# Side-chain swaps in a minibinder against arsenate reductase

A glutamine on a helix of arsenate reductase from Pseudomonadota sat at the heart of this site, flanked by leucines and charged side chains. Facing it was a helical minibinder of 71 residues. All structures and outcomes here were computed rather than measured, so real binding may differ.

Target sequence: MTDLTLYHNPRCSKSRAALELLQARGLQPHVVRYLETPPSASELKSLLGKLGISARDLLRSGEDEYKTLGLSDASLSEAQLIEAMAKHPKLIERPILIAGDKAVIGRPPEKVLELLA

Starting binder: SRLMAPIKDAKKEYPKEQVRNFKILYEKYENSKSIKDKIMYLKMMFKMSKKYGIGNYTEIHDELEELKKQQ

This is the structural model for those sequences.
């Protein structure tokens, strides 16, 4: 059986809804509160590979640090954006469900069901 | 130092003079006795770090935000 990991923010309604959908299916993912236990740059690079998206697609552009770091600058490299998210995990879009070598962003929350057989 | 430690894989093509100029700014930042001057040098370093990938712009940003609290 593939272990499930959920990058979770309990203050986010979509993150709570994603967890509830999994629990309704009788599943108990390993919950990571990524704001308290942030992923490293290396872990984020691996996660982006599982998601199949760029670092820019993972960024939350509404955060104060997005503005003060000037992350709208299109010339910033993938590695520079990953470092910003590792240093400031509020920048990371959530929730994220990880199942083996695959991952999805639960927006809408029902997308987490795509990883379930 | 954490300000000088490069972000892995963030290097961009640039002349060697930019690395030397960045190091000079870091030395001036370290040796400044005035918070106002430290902020000035860090702002210059921040722009160079984002543009060229020298050092760590996220660490420079965090030091800037910390020093601004002291003014």

That glutamine, target Gln80, hydrogen-bonded to the backbone of Ser49 and Lys50 in the binder's second helix. The binder's third helix ran across target Leu69, Ala84 and Lys87, while a loop near its N-terminus reached target Ser75 and Ala79.

Each trial was compared with the parent sequence, meaning the best design up to that point, and its swaps were carried forward only if the prediction improved.

## Trial 1: T58W/D62S

In the T58W/D62S variant, the predicted bond with the target was far weaker than in the parent sequence. On the binder's third helix, Thr58 had rested against target Glu83, Ala84 and Lys87, while Asp62 engaged target Lys87 and His88. The variant had no reliable placement. Tryptophan may have been too bulky, or serine too short.

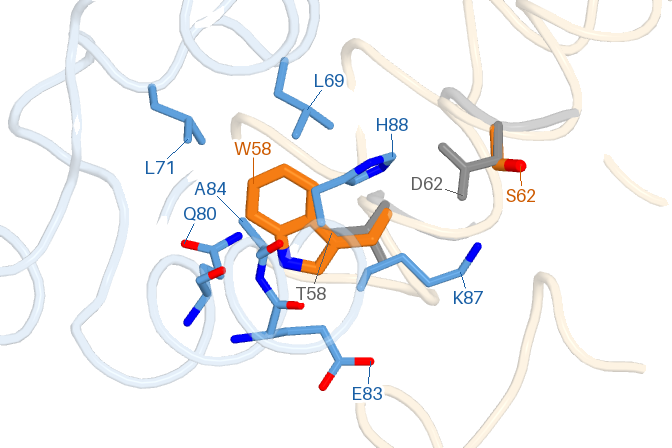
T58W/D62S overlaid on the parent's pose, with old side chains gray, new ones orange, and target residues including Ala84, Lys87 and His88 blue. Dashes in these pictures mark polar contacts in a single prediction; the text counts only contacts that most of the models share.

## Trial 2: S49V/D62I

For S49V/D62I, the computed verdict was far worse. Binder Ser49 had met target Gln80 through its backbone, which a branched valine could have shifted. Isoleucine at binder position 62 could not reproduce aspartate's hydrogen bond to target His88. With no dependable complex to inspect, either explanation remained possible.

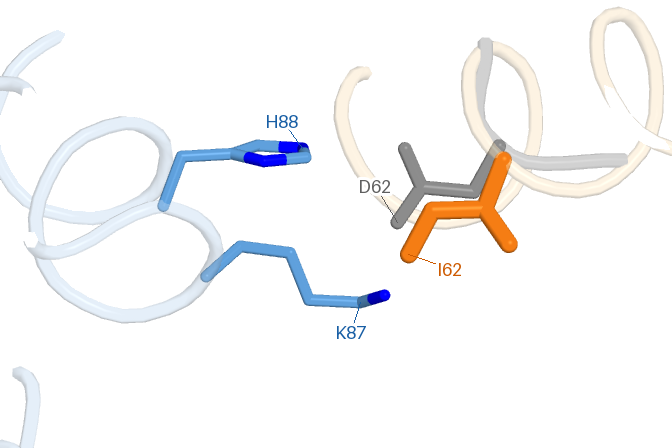
D62I superimposed on the parent's pose beside target Lys87 and His88.

## Trial 3: I7L/T58D

With I7L/T58D, predicted binding came out much weaker than for the parent sequence. Ile7, in the binder's N-terminal loop, had leaned on target Ala79, Gln80 and Glu83. Leucine kept its hydrophobic character, whereas binder Asp58 would have brought a negative charge beside target Glu83. Repulsion was plausible, although the variant's orientation was unresolved.

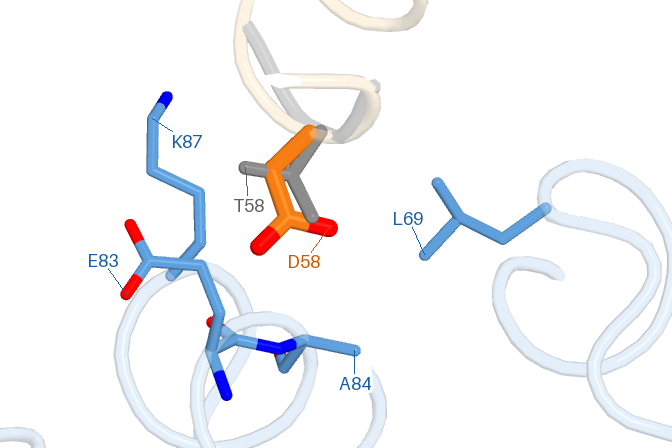
T58D laid onto the parent's pose with target Leu69, Glu83, Ala84 and Lys87.

## Trial 4: A10D/Y57L

The A10D/Y57L variant was predicted to hold the target far more weakly than the parent sequence. Binder Ala10 had only grazed the surface, but Tyr57 on the third helix had covered target Leu69, Leu71 and Gln80 and hydrogen-bonded to that glutamine's backbone. Losing the ring and hydroxyl could explain why no convincing complex emerged, though the new loop charge may have contributed.

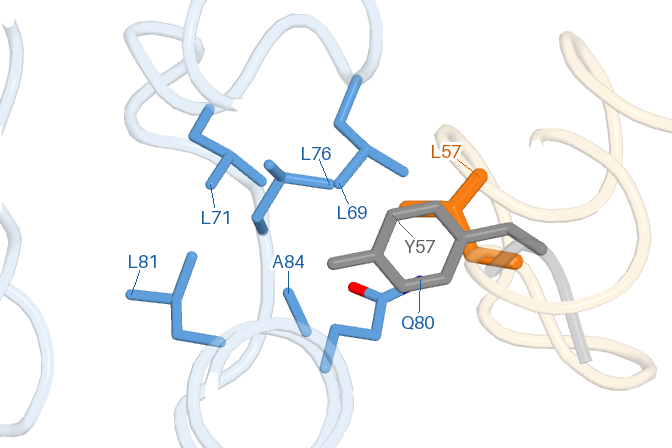
Y57L among target Leu69, Leu71, Leu76 and Gln80.

## Trial 5: I7R/E59Y

The prediction for I7R/E59Y was much worse. Arginine put a long, charged chain where binder Ile7 had nestled against target Ala79, and tyrosine removed the acid through which binder Glu59 paired with target Lys87. Either mismatch could have mattered, and the variant could not be positioned with confidence.

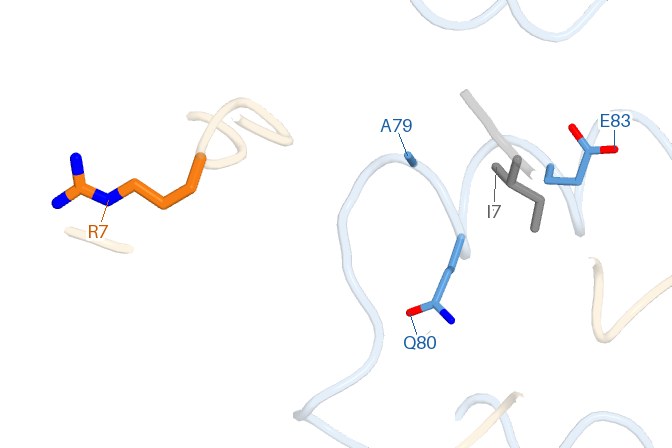
I7R overlaid on the parent's pose near target Ala79, Gln80 and Glu83.

## Trial 6: N56D/T58D

With N56D/T58D, modelled binding fell far below that of the parent sequence. Binder Asn56, just before the third helix, had hydrogen-bonded to target Glu83, which binder Thr58 also touched. Aspartates at both positions would have crowded that glutamate with like charge, a likely reason for the lack of a settled binding mode.

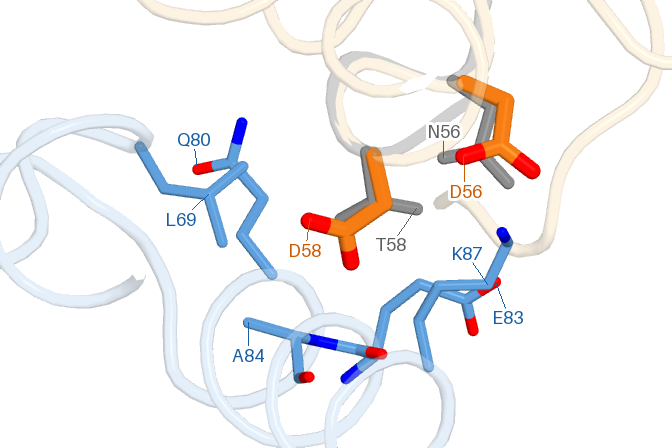
N56D/T58D superimposed on the parent's pose around target Glu83, Ala84 and Lys87.

## Trial 7: K8A/F46S

In the K8A/F46S variant, the computed interaction was much weaker than in the parent sequence. Binder Lys8 had merely brushed target Ala79, whereas Phe46 on the binder's second helix lay against target Leu69. A small, polar serine would cover that leucine poorly, making it the likelier culprit, but the modelled arrangement was too uncertain to confirm this.

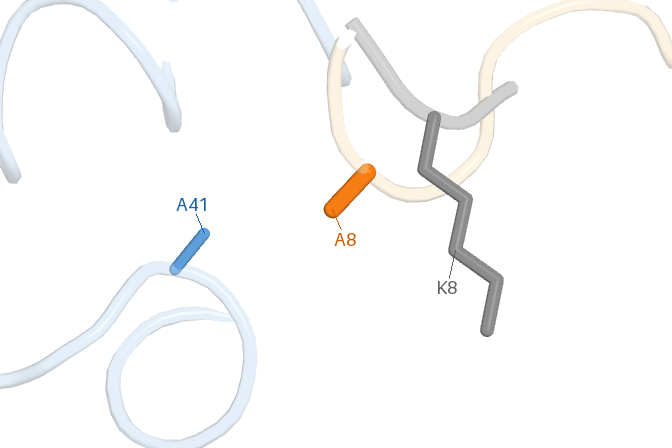
K8A shown with target Ala41.

## Trial 8: N56D/H61E

N56D/H61E drew a far worse prediction. His61, on the binder's third helix, had hydrogen-bonded to target Thr68 and packed against it and Leu69. Glutamate lacked that ring, and binder Asp56 lacked the amide donor for target Glu83. No trustworthy complex was available to distinguish these losses.

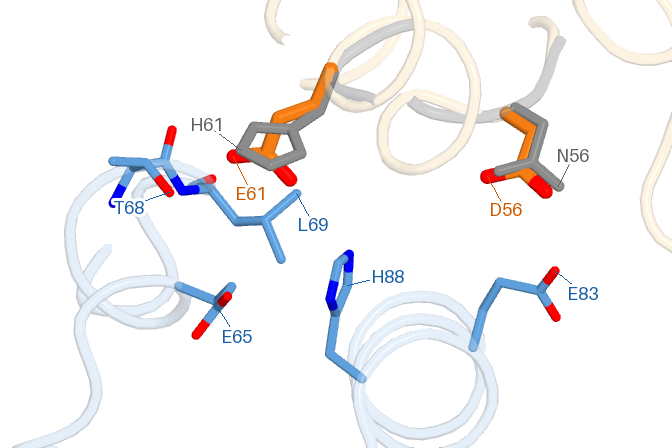
N56D/H61E laid onto the parent's pose with target Glu65, Thr68, Leu69 and Glu83.

## Trial 9: E59D/D62L

With E59D/D62L, expected binding was far weaker than for the parent sequence. Both original binder acids had formed salt bridges with target Lys87. Position 59 kept its charge, but leucine at 62 offered neither charge nor a hydrogen bond to target His88. That seemed the harsher change, although the variant's contacts could not be established.

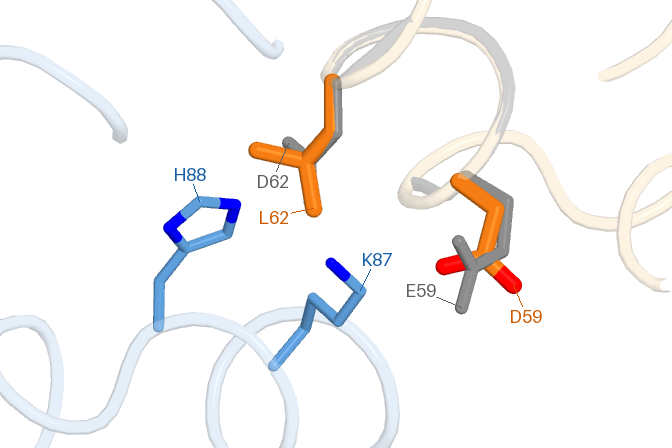
E59D/D62L overlaid on the parent's pose beside target Lys87 and His88.

## Trial 10: D9E/A10T

The D9E/A10T variant had a much weaker predicted grip than the parent sequence. Binder Asp9 had formed a salt bridge with target Lys45, and binder Ala10 had skimmed target Ser77, Ala79 and Gln80. The loop may have had little room for larger side chains, but these contacts did not readily explain why such mild swaps left the docking uncertain.

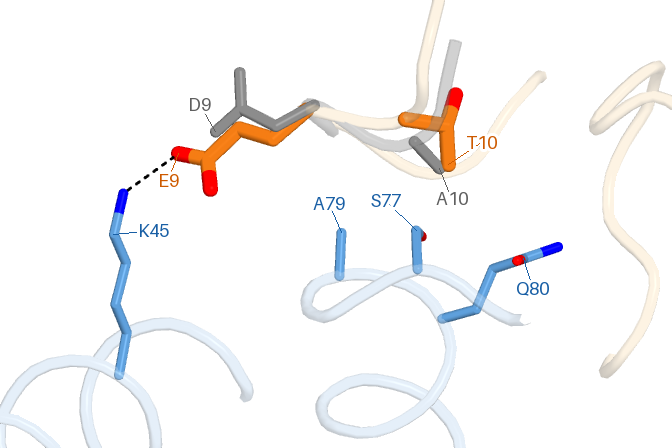
D9E/A10T with target Lys45, Ser77, Ala79 and Gln80.

## Trial 11: Y57W/H61D

For Y57W/H61D, the modelled result was far worse. Binder Tyr57 and His61 had both lain against target Leu69. Tryptophan was larger and lacked the hydroxyl suited to the backbone of target Gln80, while aspartate replaced a ring with a short acid. No clear pose emerged, perhaps because the shared packing was disturbed.

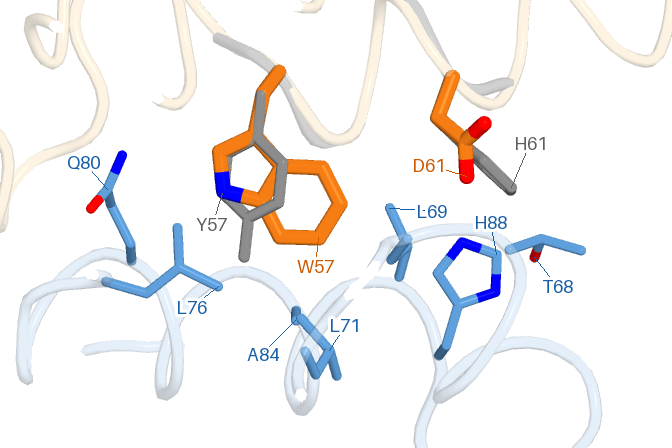
Y57W/H61D superimposed on the parent's pose near target Thr68, Leu69, Leu71 and Gln80.

## Trial 12: E17K/E59D

With E17K/E59D, predicted binding came out stronger than for the parent sequence, and both swaps were carried forward. The shorter binder Asp59 kept the salt bridge to target Lys87, and the neighbouring contacts rearranged. Binder Thr58 now hydrogen-bonded to that lysine instead of packing against it, while binder Asp62 gave up its salt bridge but retained target His88.

Position 17, on the binder's first helix, made no persistent target contact before or after, though its charge reversal could have acted indirectly. Neither swap could be credited alone. Still, the acceptance of Asp59 here pointed toward D62L as the problem in trial 9.

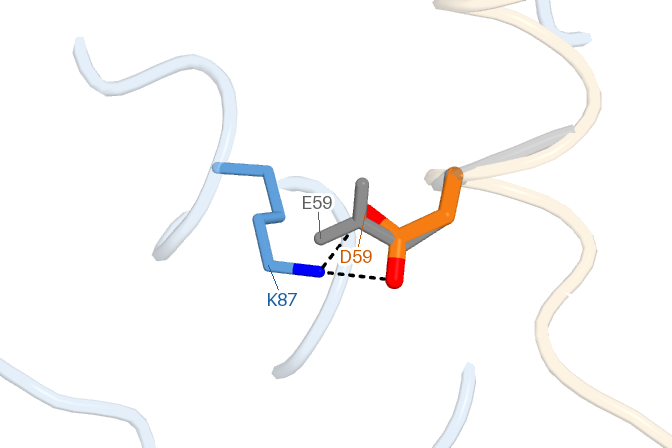
E59D beside target Lys87.

## Trial 13: K12R/K50R

In the K12R/K50R variant, the predicted bond with the target was far stronger than in the parent sequence, so these swaps joined E17K/E59D. Binder Arg50 preserved lysine's hydrogen bonds to the backbone of target Leu69 and Gly70, its packing against target Leu76 and its backbone link to target Gln80. It added a salt bridge to target Asp73 and packing against Gly70. Arginine's longer reach and broad guanidinium group probably suited this loop's mix of carbonyls and negative charge.

Binder Arg12 lost lysine's hold on the backbone of target Ser75, which binder Lys11 took over. The backbone of binder Ala10 also gained a hydrogen bond to target Ser77, and binder Thr58 settled against target Leu69. The contacts favored K50R as the explanation, but it was not tested alone.

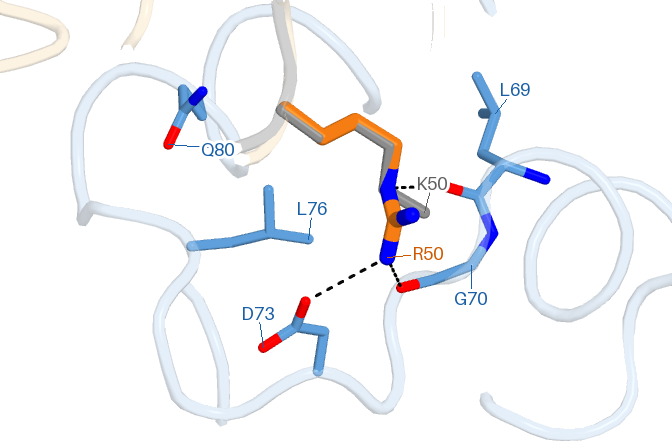
K50R with target Leu69, Gly70, Asp73, Leu76 and Gln80.

## Trial 14: D9L/S49Q

The computed verdict on D9L/S49Q was far worse than for the new parent sequence. Binder Asp9 by now only brushed target Ser77 and Ala79, while the backbone of binder Ser49 still held target Gln80. A larger side chain at 49 may have disturbed that close approach, as suspected for valine, but the variant gave no reliable geometry.

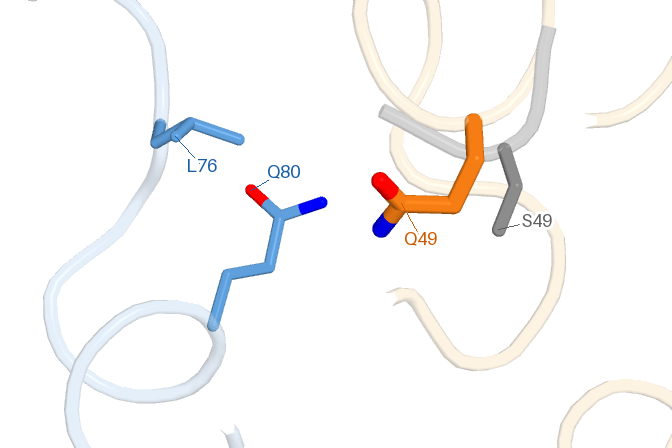
S49Q laid onto the parent's pose near target Leu76 and Gln80.

## Trial 15: K11L/H61Y

With K11L/H61Y, modelled binding came out much weaker than for the parent sequence. Binder Tyr61 kept histidine's contacts with target Thr68 and Leu69 and even added packing against His88. However, binder Leu11 lost the hydrogen bond to target Ser75, binder Ala10 lost its bond to target Ser77, and binder Thr58 came away from target Leu69. Those losses apparently outweighed the extra packing, whichever swap caused them.

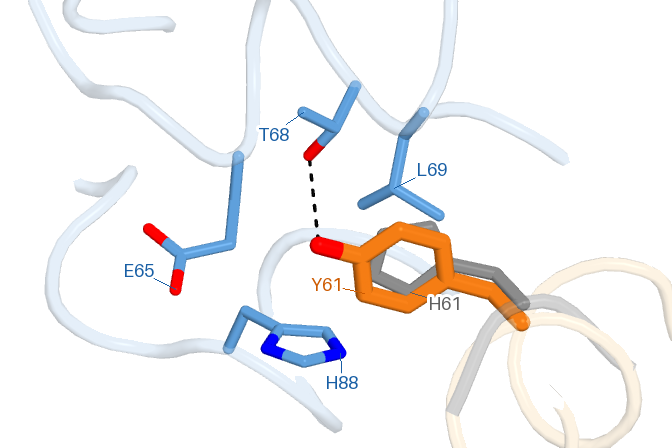
H61Y among target Glu65, Thr68, Leu69 and His88.

## Trial 16: R50K/H61Q

The R50K/H61Q variant was expected to bind far more weakly than the parent sequence. Binder position 50 returned to lysine, which had not paired with target Asp73 earlier, and glutamine at 61 removed the ring lying on target Thr68 and Leu69. Lysine had previously supported a defined complex, so the absence of one here suggested that H61Q contributed.

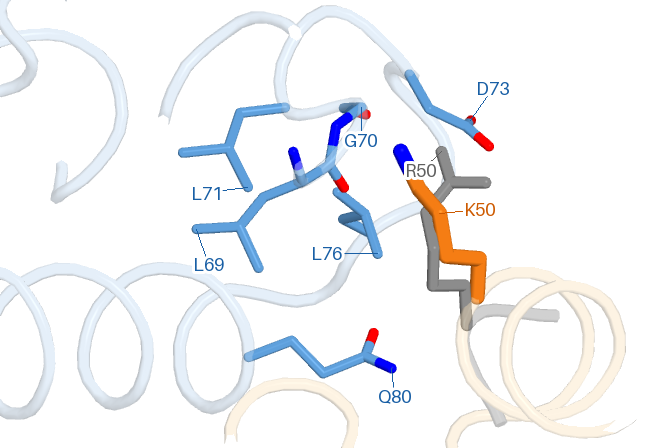
R50K overlaid on the parent's pose with target Leu69, Gly70, Asp73 and Leu76.

## Trial 17: R50F/N56H

R50F/N56H fared much worse in the prediction. Phenylalanine could not replace binder Arg50's hydrogen bonds to the target loop or its pairing with target Asp73. Histidine may also have met target Glu83 less neatly than binder Asn56 had. Both readings were inferences, since the variant's placement was doubtful.

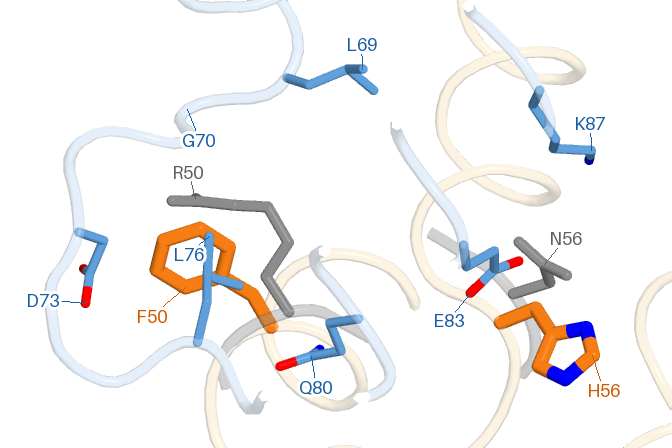
R50F/N56H with target Gly70, Asp73, Leu76 and Glu83.

## Trial 18: K8I/D62S

With K8I/D62S, computed binding dropped far below that of the parent sequence. Binder Lys8 had scarcely reached target Ala79, while binder Asp62 had hydrogen-bonded to target His88, perhaps beyond serine's reach. No credible docking remained. Every replacement of Asp62 so far had accompanied a large loss, though always alongside another swap.

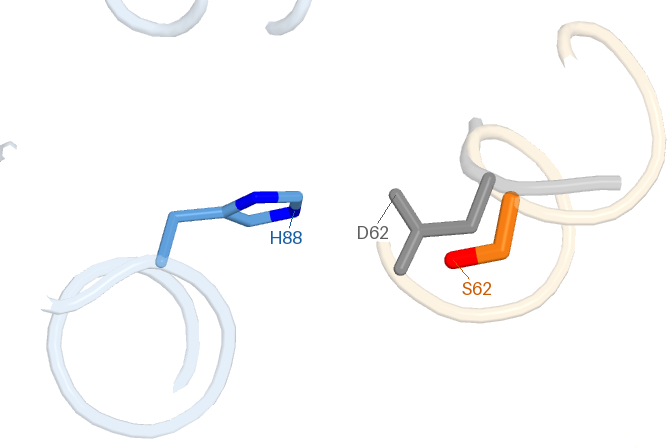
D62S beside target His88.

## Trial 19: D9A/R50M

In the D9A/R50M variant, predicted affinity was far weaker than in the parent sequence. Binder Asp9 had been peripheral, so suspicion fell on position 50. Methionine could mimic arginine's aliphatic stem against target Leu76, but not its polar bonds to target Leu69, Gly70 and Asp73. The complex was too poorly defined to check this.

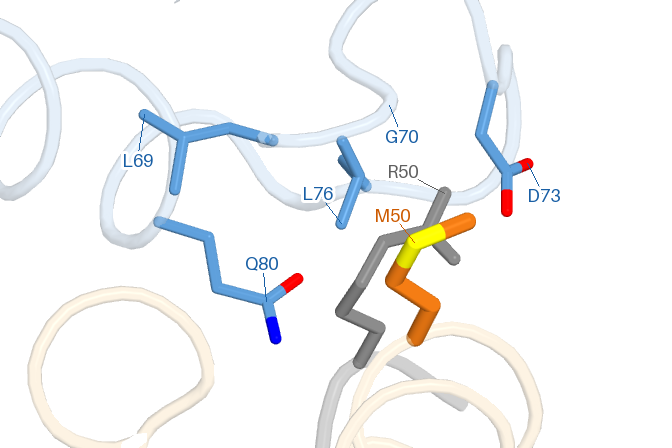
R50M with target Leu69, Gly70, Asp73, Leu76 and Gln80.

## The final design and what the target favored

The best design came from trial 13 and carried K12R/E17K/K50R/E59D. It was predicted to bind far better than the starting binder, with a confidently modelled interface.

Final binder: SRLMAPIKDAKREYPKKQVRNFKILYEKYENSKSIKDKIMYLKMMFKMSRKYGIGNYTDIHDELEELKKQQ

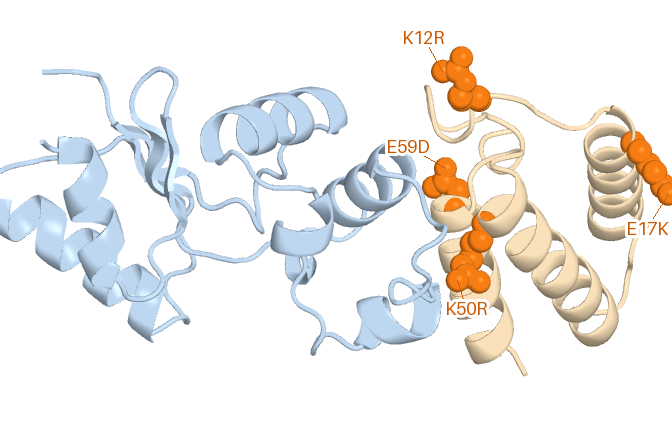
The whole final complex, with the target pale blue, the binder pale orange and side chains that differ from the start as orange spheres.

Because swaps came in pairs, the preferences of individual positions remained inferences. The predictions favored arginine at binder position 50, reaching target Asp73 and the nearby backbone. Around target Leu69 they favored the rings of binder Phe46, Tyr57 and His61, together with a compact Thr58. Along the polar edge, they favored an amide at binder position 56 for target Glu83, an acid at 59 for target Lys87, and aspartate at 62 for target His88. The best binder also kept a hydrophobic Ile7, small Ala10 and Ser49 beside target Gln80, and Lys11 bonded to the backbone of target Ser75.

The predictions argued against acids at binder positions 56, 58 and 61, hydrophobic replacements at 50 and 62, and added bulk at 10, 49 and 58. They also disfavored variants that stripped the ring from 46 or 57, or loosened the N-terminal loop's hydrogen bonds to the target.